Side-chain changes in a nanobody against a DUF6471 protein

A patch of nonpolar side chains bordered by charged ones poses a double problem: a binder must cover the oily surface without leaving polar groups short of partners. The site studied here, formed by helices and loops of the DUF6471 domain-containing protein from Noviherbaspirillum denitrificans, was of this kind. All structures and binding effects were computed, and nothing was measured.

Target sequence: MDWGGEARRILKTEMQALSWGYRDLSEHLGILGVEMDPPAINRRINRGNFSAAFLLMCLKAMRLRIDVVPEGSAPKRRAEREKPIDALESVIEIWGTKAR

Starting nanobody sequence: QVQLVESGGGLVQAGDSLRLSCAASGLSLNSALMGWFRQAPGREREFVASIVWGNGKTYGTDSVKGRFAISRDNAKNTMYLQMNSLKPEDTAVYYCAAKDLLGDFGDSIYWGQGTQVTVSS

This is the structural model for those sequences.
């Protein structure tokens, strides 16, 4: 198993599901307080040897988390993701309240 | 222990300006999302503006866009809301809020006690 390739594949798969480029990921990392320009993200993802912390922060920027389950567990079905949300909507969602 | 203390509220007339402050203590704000919410009588609490503490990026609703500006002073651990061209519709209790960006999205929010802003015509 190419472990670095697998980690890269996870990130690229989730970005593709959102129709995100590296500019989108950079913007949403900025919401989390992480400053990284699109070329730096591109290089780090494609090298495939990034840290677990980098993986987790990118997933969180895409509003995902990792659940650890026993091998052989039934695959979890996920709801289809809506169109990419803008940065303001993402900030409101992070607060966990609608503008009520 | 985390504390958020708002100040700067008061009674002003339509068209006036007012600056709210929110002093944070008992926490490092480096990974914080900070924000202002408001609640008018008989209405639900609503989002006004937010700032990502670590990089200073700001976000605000359309209803206050161009009139309100959120900012921060790192040295004082203080967030500000500059409110210009105030309208009677801005009358509300204004709350300062903080959330740790490294936590889960469903994590608890720290709230201040609120400061009253009253805008008379």
């Amino acid at each position: 198993m190419d472990w670095g390739g697998e980690a890269r594949r996870i990130l690229k798969t989730e970005m593709q599901a959102l129709s995100w480029g590296y500019r989108d990921l950079s913007e949403h990392l900025g919401i989390l307080g992480v400053e990284m320009d699109p070329p730096a993200i591109n290089r780090r993802i494609n090298r495939g040897n990034f840290s677990a912390a980098f993986l987790l922060m990118c997933l969180k920027a895409m509003r995902l988390r990792i659940d650890v389950v026993p091998e052989g567990s039934a695959p979890k079905r996920r709801a289809e993701r809506e169109k990419p949300i803008d940065a303001l909507e993402s900030v409101i969602e992070i607060w966990g309240t609608k503008a009520r | 222990q985390v504390q958020l203390v708002e100040s700067g509220g008061g009674l002003v007339q339509a068209g006036d300006s007012l600056r709210l402050s929110c002093a944070a203590s008992g926490l490092s704000l480096n990974s914080a999302l900070m924000g202002w919410f408001r609640q008018a009588p008989g209405r639900e609490r609503e989002f006004v503006a937010s700032i990502v503490w670590g990089n200073g990026k700001t976000y605000g609703t359309d209803s206050v866009k161009g009139r309100f500006a959120i900012s921060r002073d790192n040295a004082k651990n203080t967030m500000y809301l500059q409110m210009n061209s105030l309208k009677p519709e801005d009358t509300a209790v204004y709350y300062c809020a903080a959330k740790d960006l490294l936590g889960d999205f469903g994590d608890s929010i720290y709230w201040g006690q609120g400061t009253q802003v009253t805008v008379s015509s």

Residues were numbered sequentially along each chain, not by an antibody scheme. The starting binder met the target's helical Ile31, Leu88, Val91, Ile94 and Trp95 through its three CDR loops and framework, and also reached the target's Glu35, Lys60 and Arg63. Each candidate carried changes to the binder and was compared with the reference, the best design up to that point.

Changing isoleucine 109 to proline in CDR3 greatly improved predicted binding. Both residues packed against the target's Trp95, so the contacts alone did not explain the gain. Proline restricts the backbone and may have steadied the loop. This candidate became the reference.

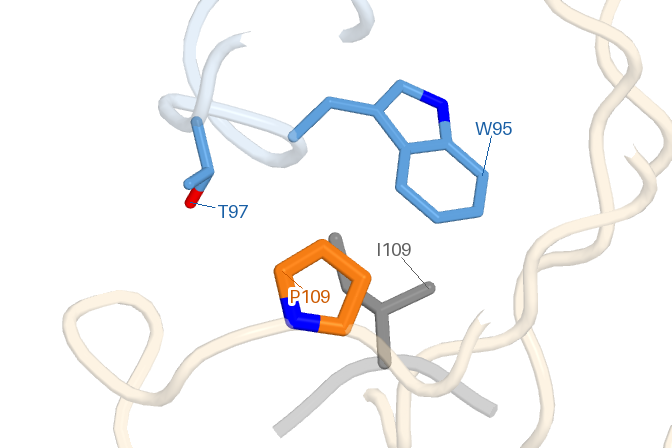
Isoleucine 109 to proline near Trp95 and Thr97, with the old side chain gray, the new one orange and target residues blue. Dashes in these pictures mark polar contacts in a single prediction; the text follows the consensus of the predictions, so the two can differ.

Leucine 33 to histidine in CDR1, with serine 50 to asparagine in CDR2, was predicted to bind worse. His33 hydrogen-bonded to the backbone of target Ile31 and still touched Trp95, but left Ile94. Asn50 kept the hydrogen bond to target Trp95 and packed against it and Val91. The new contacts may not have repaid the loss of a snug leucine, although neither change was isolated. Both were dropped.

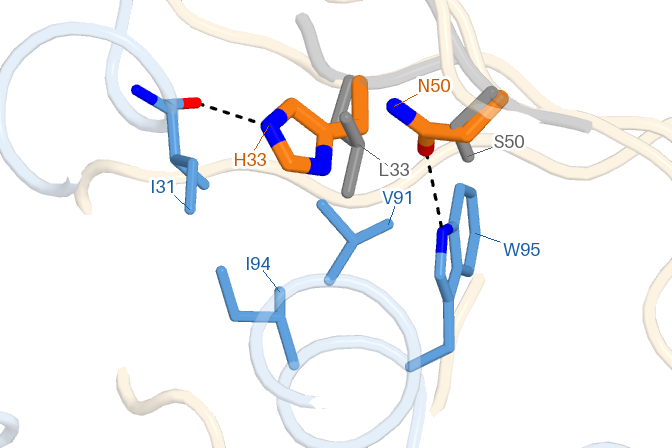
Leucine 33 to histidine and serine 50 to asparagine, with target Ile31, Val91, Ile94 and Trp95.

Phenylalanine 105 to arginine in CDR3 was expected to hurt. The ring had lain against the target's Lys60, Arg63 and Ile94, whereas arginine touched only Arg63 and brought two positive charges together. Lost packing and repulsion probably both contributed, and phenylalanine stayed.

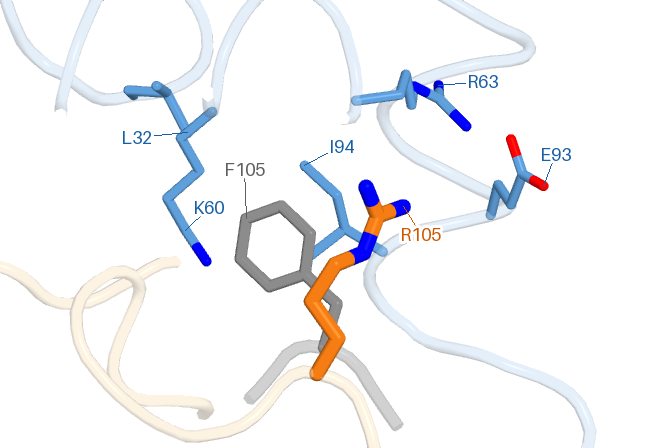
Phenylalanine 105 to arginine, with target Leu32, Lys60, Arg63, Glu93 and Ile94.

With lysine 99 changed to tyrosine in CDR3, predicted binding fell sharply. Tyrosine still packed against target Ile94 and Trp95 but lacked lysine's hydrogen bond to the Ile94 backbone. Lysine, which was retained, seemed to suit this spot by offering both a nonpolar stem and a hydrogen-bonding tip.

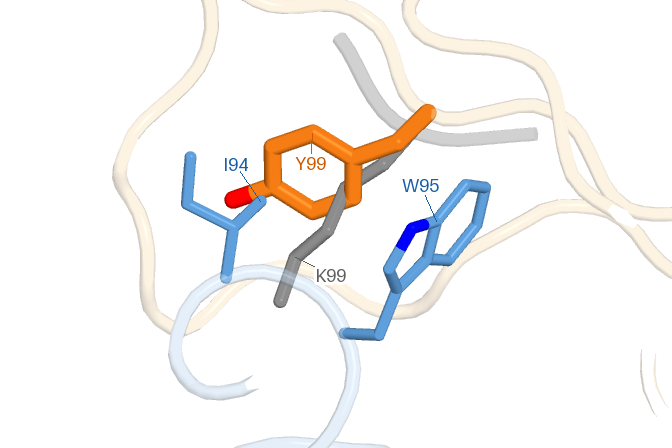
Lysine 99 to tyrosine, with target Ile94 and Trp95.

The candidate carrying proline 109 to tyrosine was predicted to bind much worse and was discarded. Contact with target Trp95 persisted, but the binder's Lys99 lost its hydrogen bond to target Ile94. A bulkier residue with a freer backbone may have shifted CDR3.

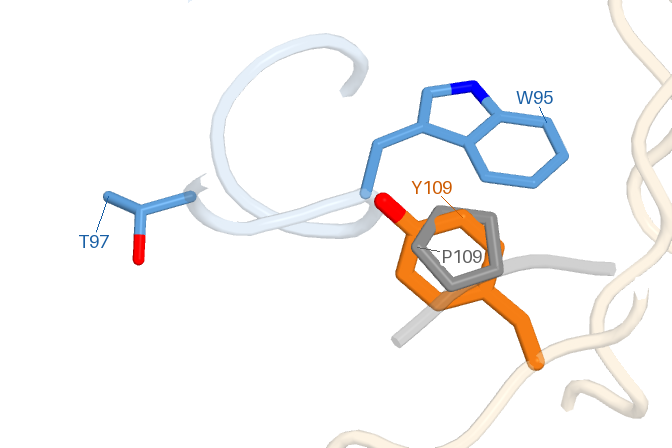
Proline 109 to tyrosine, with target Trp95 and Thr97.

Tyrosine 59 to leucine in CDR2 strongly reduced predicted binding. Leucine kept the target's Ala87, Leu88 and Val91 but no longer reached Ile31. The longer aromatic side chain was apparently needed to span both stretches of helix, and it was kept.

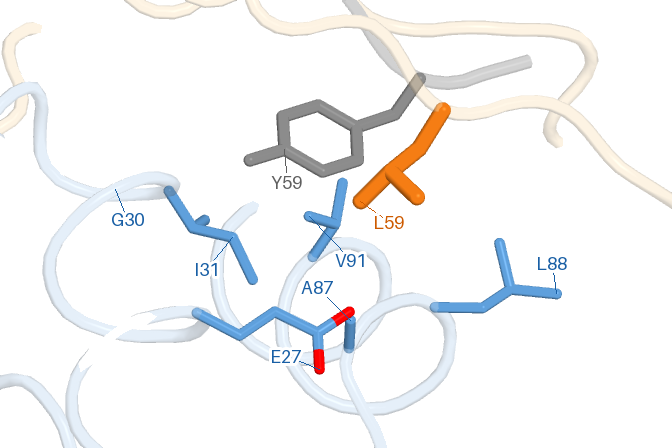
Tyrosine 59 to leucine, with target Glu27, Gly30, Ile31, Ala87, Leu88 and Val91.

Glycine 54 to glutamate in CDR2 and glycine 103 to arginine in CDR3 were together expected to help. Position 54, previously without a steady contact, now packed against target Gly33. Arg103 made the same backbone hydrogen bond to target Lys60 as glycine had. The added packing or the removal of two flexible glycines could have mattered, but neither change could be credited alone. Both entered the reference.

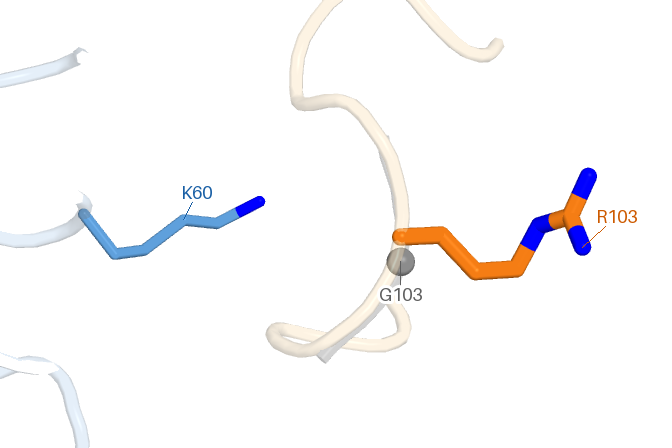
Glycine 103 to arginine, with target Lys60.

Glycine 35 to aspartate in CDR1, paired with phenylalanine 105 to valine, caused a large drop in predicted binding. The complex could not be modelled reliably, so the new contacts were unknown. Gly35 had only grazed target Trp95, and a charge there might have been hard to bury. Valine also offered less surface than the ring at 105. Neither change was kept.

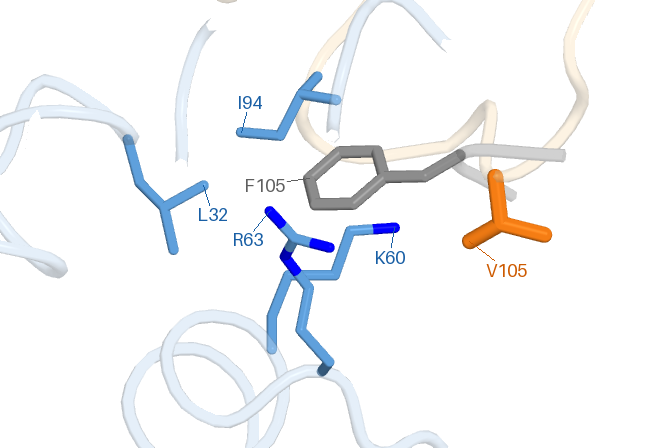
Phenylalanine 105 to valine, with the variant laid onto the earlier design's pose near target Leu32, Lys60, Arg63 and Ile94.

Leucine 33 to tyrosine was expected to hurt considerably. Tyrosine still packed against target Ile94 and Trp95, but its neighbors were disturbed. Binder Ser50 lost its hydrogen bond to target Trp95, binder Val52 moved from target Ile31 to Leu32 and Gly33, and binder Glu54 left target Gly33. The ring was probably too large for this space, so leucine remained.

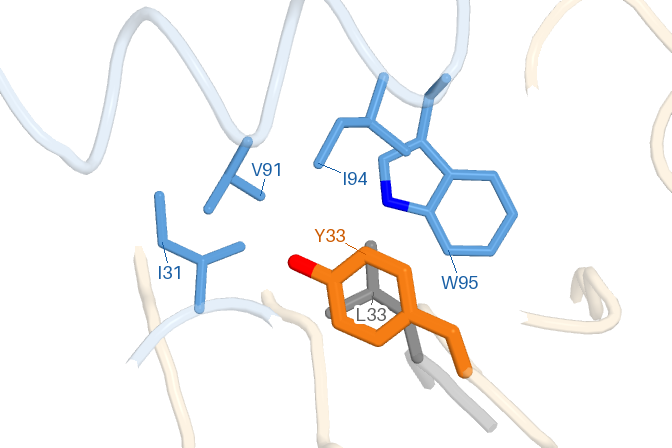
Leucine 33 to tyrosine, with target Ile31, Val91, Ile94 and Trp95.

Predicted binding improved when lysine 57 was changed to arginine in CDR2. Both packed against target Gly30, but arginine added a salt bridge to target Glu35. Its longer reach and broad guanidinium group likely made the pairing possible. The change was carried forward.

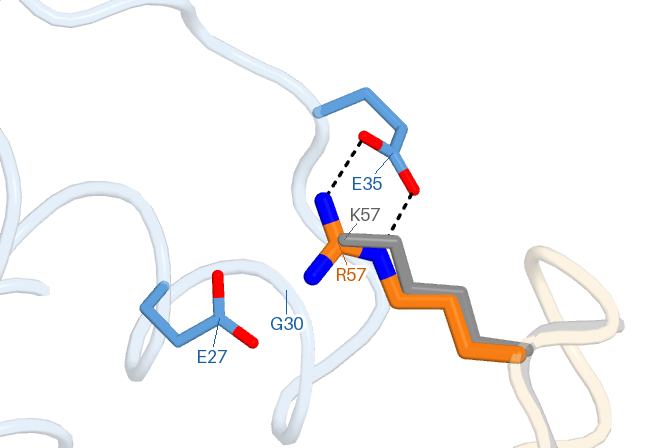
Lysine 57 to arginine, with target Glu27, Gly30 and Glu35.

A candidate combining alanine 97 to valine and phenylalanine 105 to histidine, both in CDR3, was predicted to bind worse. Val97 touched target Trp95 as alanine had. His105 kept target Lys60 and Ile94 but lost Arg63, while binder Leu101 gained contact with Ile94. The smaller, more polar ring may have covered this patch less well, though crowding by valine could not be excluded. The reference stood.

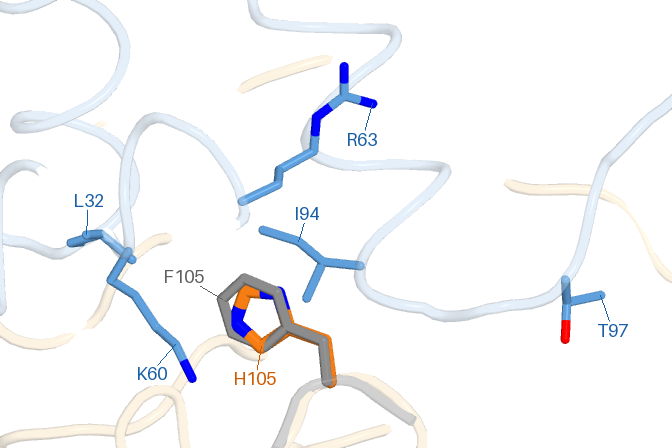
Phenylalanine 105 to histidine, with target Leu32, Lys60, Arg63, Ile94 and Thr97.

Serine 28 to aspartate in CDR1 and serine 108 to aspartate in CDR3 left predicted binding essentially unchanged. Neither position contacted the target steadily before or after, so the added charges presumably found no partner. The changes were not adopted.

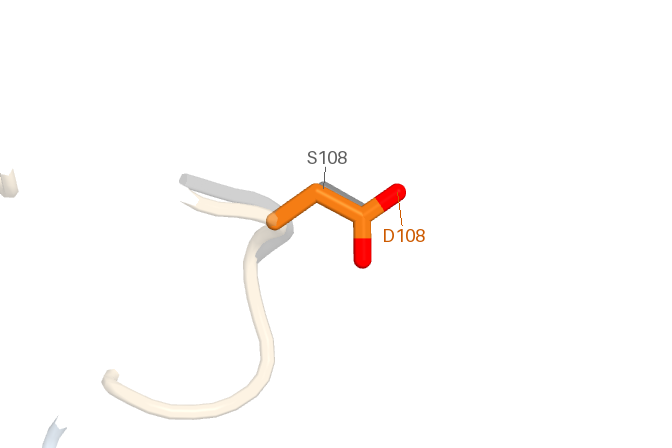
Serine 108 to aspartate, with no target residue close enough to be drawn.

Aspartate 104 to tyrosine in CDR3 made little difference to predicted binding. A salt bridge to target Arg65 gave way to packing against the same residue. Aromatic rings can lie favorably along arginine, so one interaction may have offset the other. Aspartate stayed in the reference.

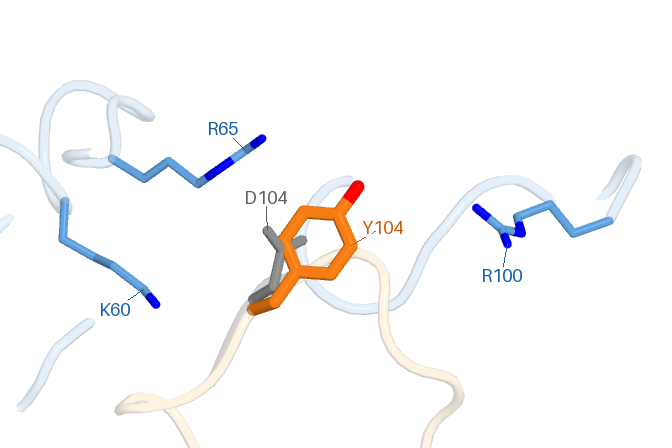
Aspartate 104 to tyrosine, with target Lys60, Arg65 and Arg100.

Arginine 103 to proline with aspartate 104 to leucine reduced predicted binding. Pro103 kept a backbone hydrogen bond to target Lys60, but Leu104 lost the salt bridge and only brushed target Lys60 and Arg65. Binder Phe105 left target Lys60 and Arg63 for Arg65, and binder Lys99 lost its hydrogen bond to target Ile94. Because the salt bridge had been replaceable, this wider rearrangement was the likelier cause. Both changes were dropped.

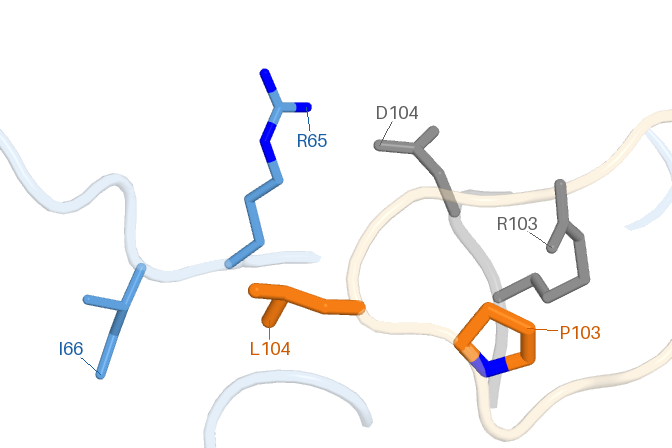
Arginine 103 to proline and aspartate 104 to leucine, with the old binder laid onto the new pose near target Arg65 and Ile66.

Changing phenylalanine 105 to proline was expected to hurt. Proline made only faint contact with target Lys60 and Ile94 and none with Arg63. Binder Asp104 lost its salt bridge to target Arg65, although binder Leu101 picked up target Ile94. Proline evidently could not supply the ring's broad surface and was not kept.

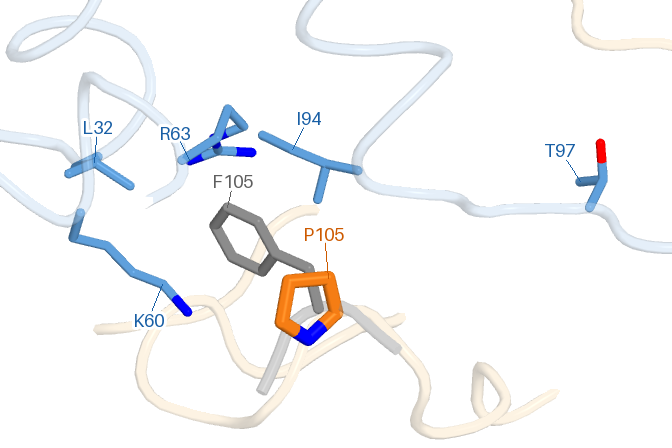
Phenylalanine 105 to proline, with target Leu32, Lys60, Arg63, Ile94 and Thr97.

Leucine 33 to tyrosine, combined with arginine 57 to tyrosine, was predicted to bind far worse. As with Tyr33 alone, binder Ser50, Val52 and Glu54 lost their contacts with target Trp95, Ile31 and Gly33, respectively. Tyr57 packed against target Gly30 and Gly33 but gave up the salt bridge to Glu35, and new hydrogen bonds from binder Asn55 and Tyr59 to the target backbone did not compensate. Tyr33 could have explained much of the loss, leaving the share of Tyr57 uncertain. The reference was retained.

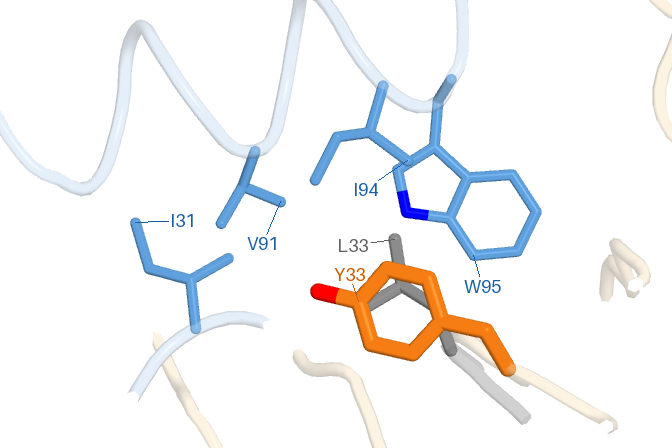
Leucine 33 to tyrosine, with target Ile31, Val91, Ile94 and Trp95.

The best design overall carried glycine 54 to glutamate, lysine 57 to arginine, glycine 103 to arginine and isoleucine 109 to proline. Its interface was modelled with confidence, and it was predicted to bind far better than the starting nanobody.

Final sequence: QVQLVESGGGLVQAGDSLRLSCAASGLSLNSALMGWFRQAPGREREFVASIVWENGRTYGTDSVKGRFAISRDNAKNTMYLQMNSLKPEDTAVYYCAAKDLLRDFGDSPYWGQGTQVTVSS

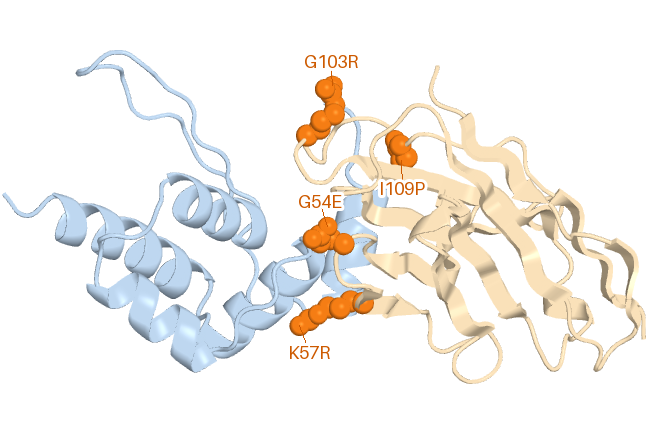
The final complex, with the target pale blue, the binder pale orange and side chains that differ from the start as orange spheres.

The predictions favored a close fit around the target's Ile94 and Trp95, with leucine at binder position 33, proline at 109 and a lysine at 99 that hydrogen-bonded to the target backbone. Binder Phe37, Phe47, Ser50 and Ala97 completed the surroundings of Trp95. On the flanks, the predictions favored aromatic side chains, with binder Tyr59 spanning target Ile31 to Val91 and binder Phe105 covering target Lys60, Arg63 and Ile94. Arginine at 57 suited target Glu35, position 104 accepted aspartate or tyrosine against target Arg65, and Glu54 and Arg103 were supported only as a pair. The predictions disfavored tyrosine at 33, 99 or 109, smaller or positively charged residues at 105, a shorter side chain at 59, and changes that broke the hydrogen bonds from binder Ser50 and Lys99.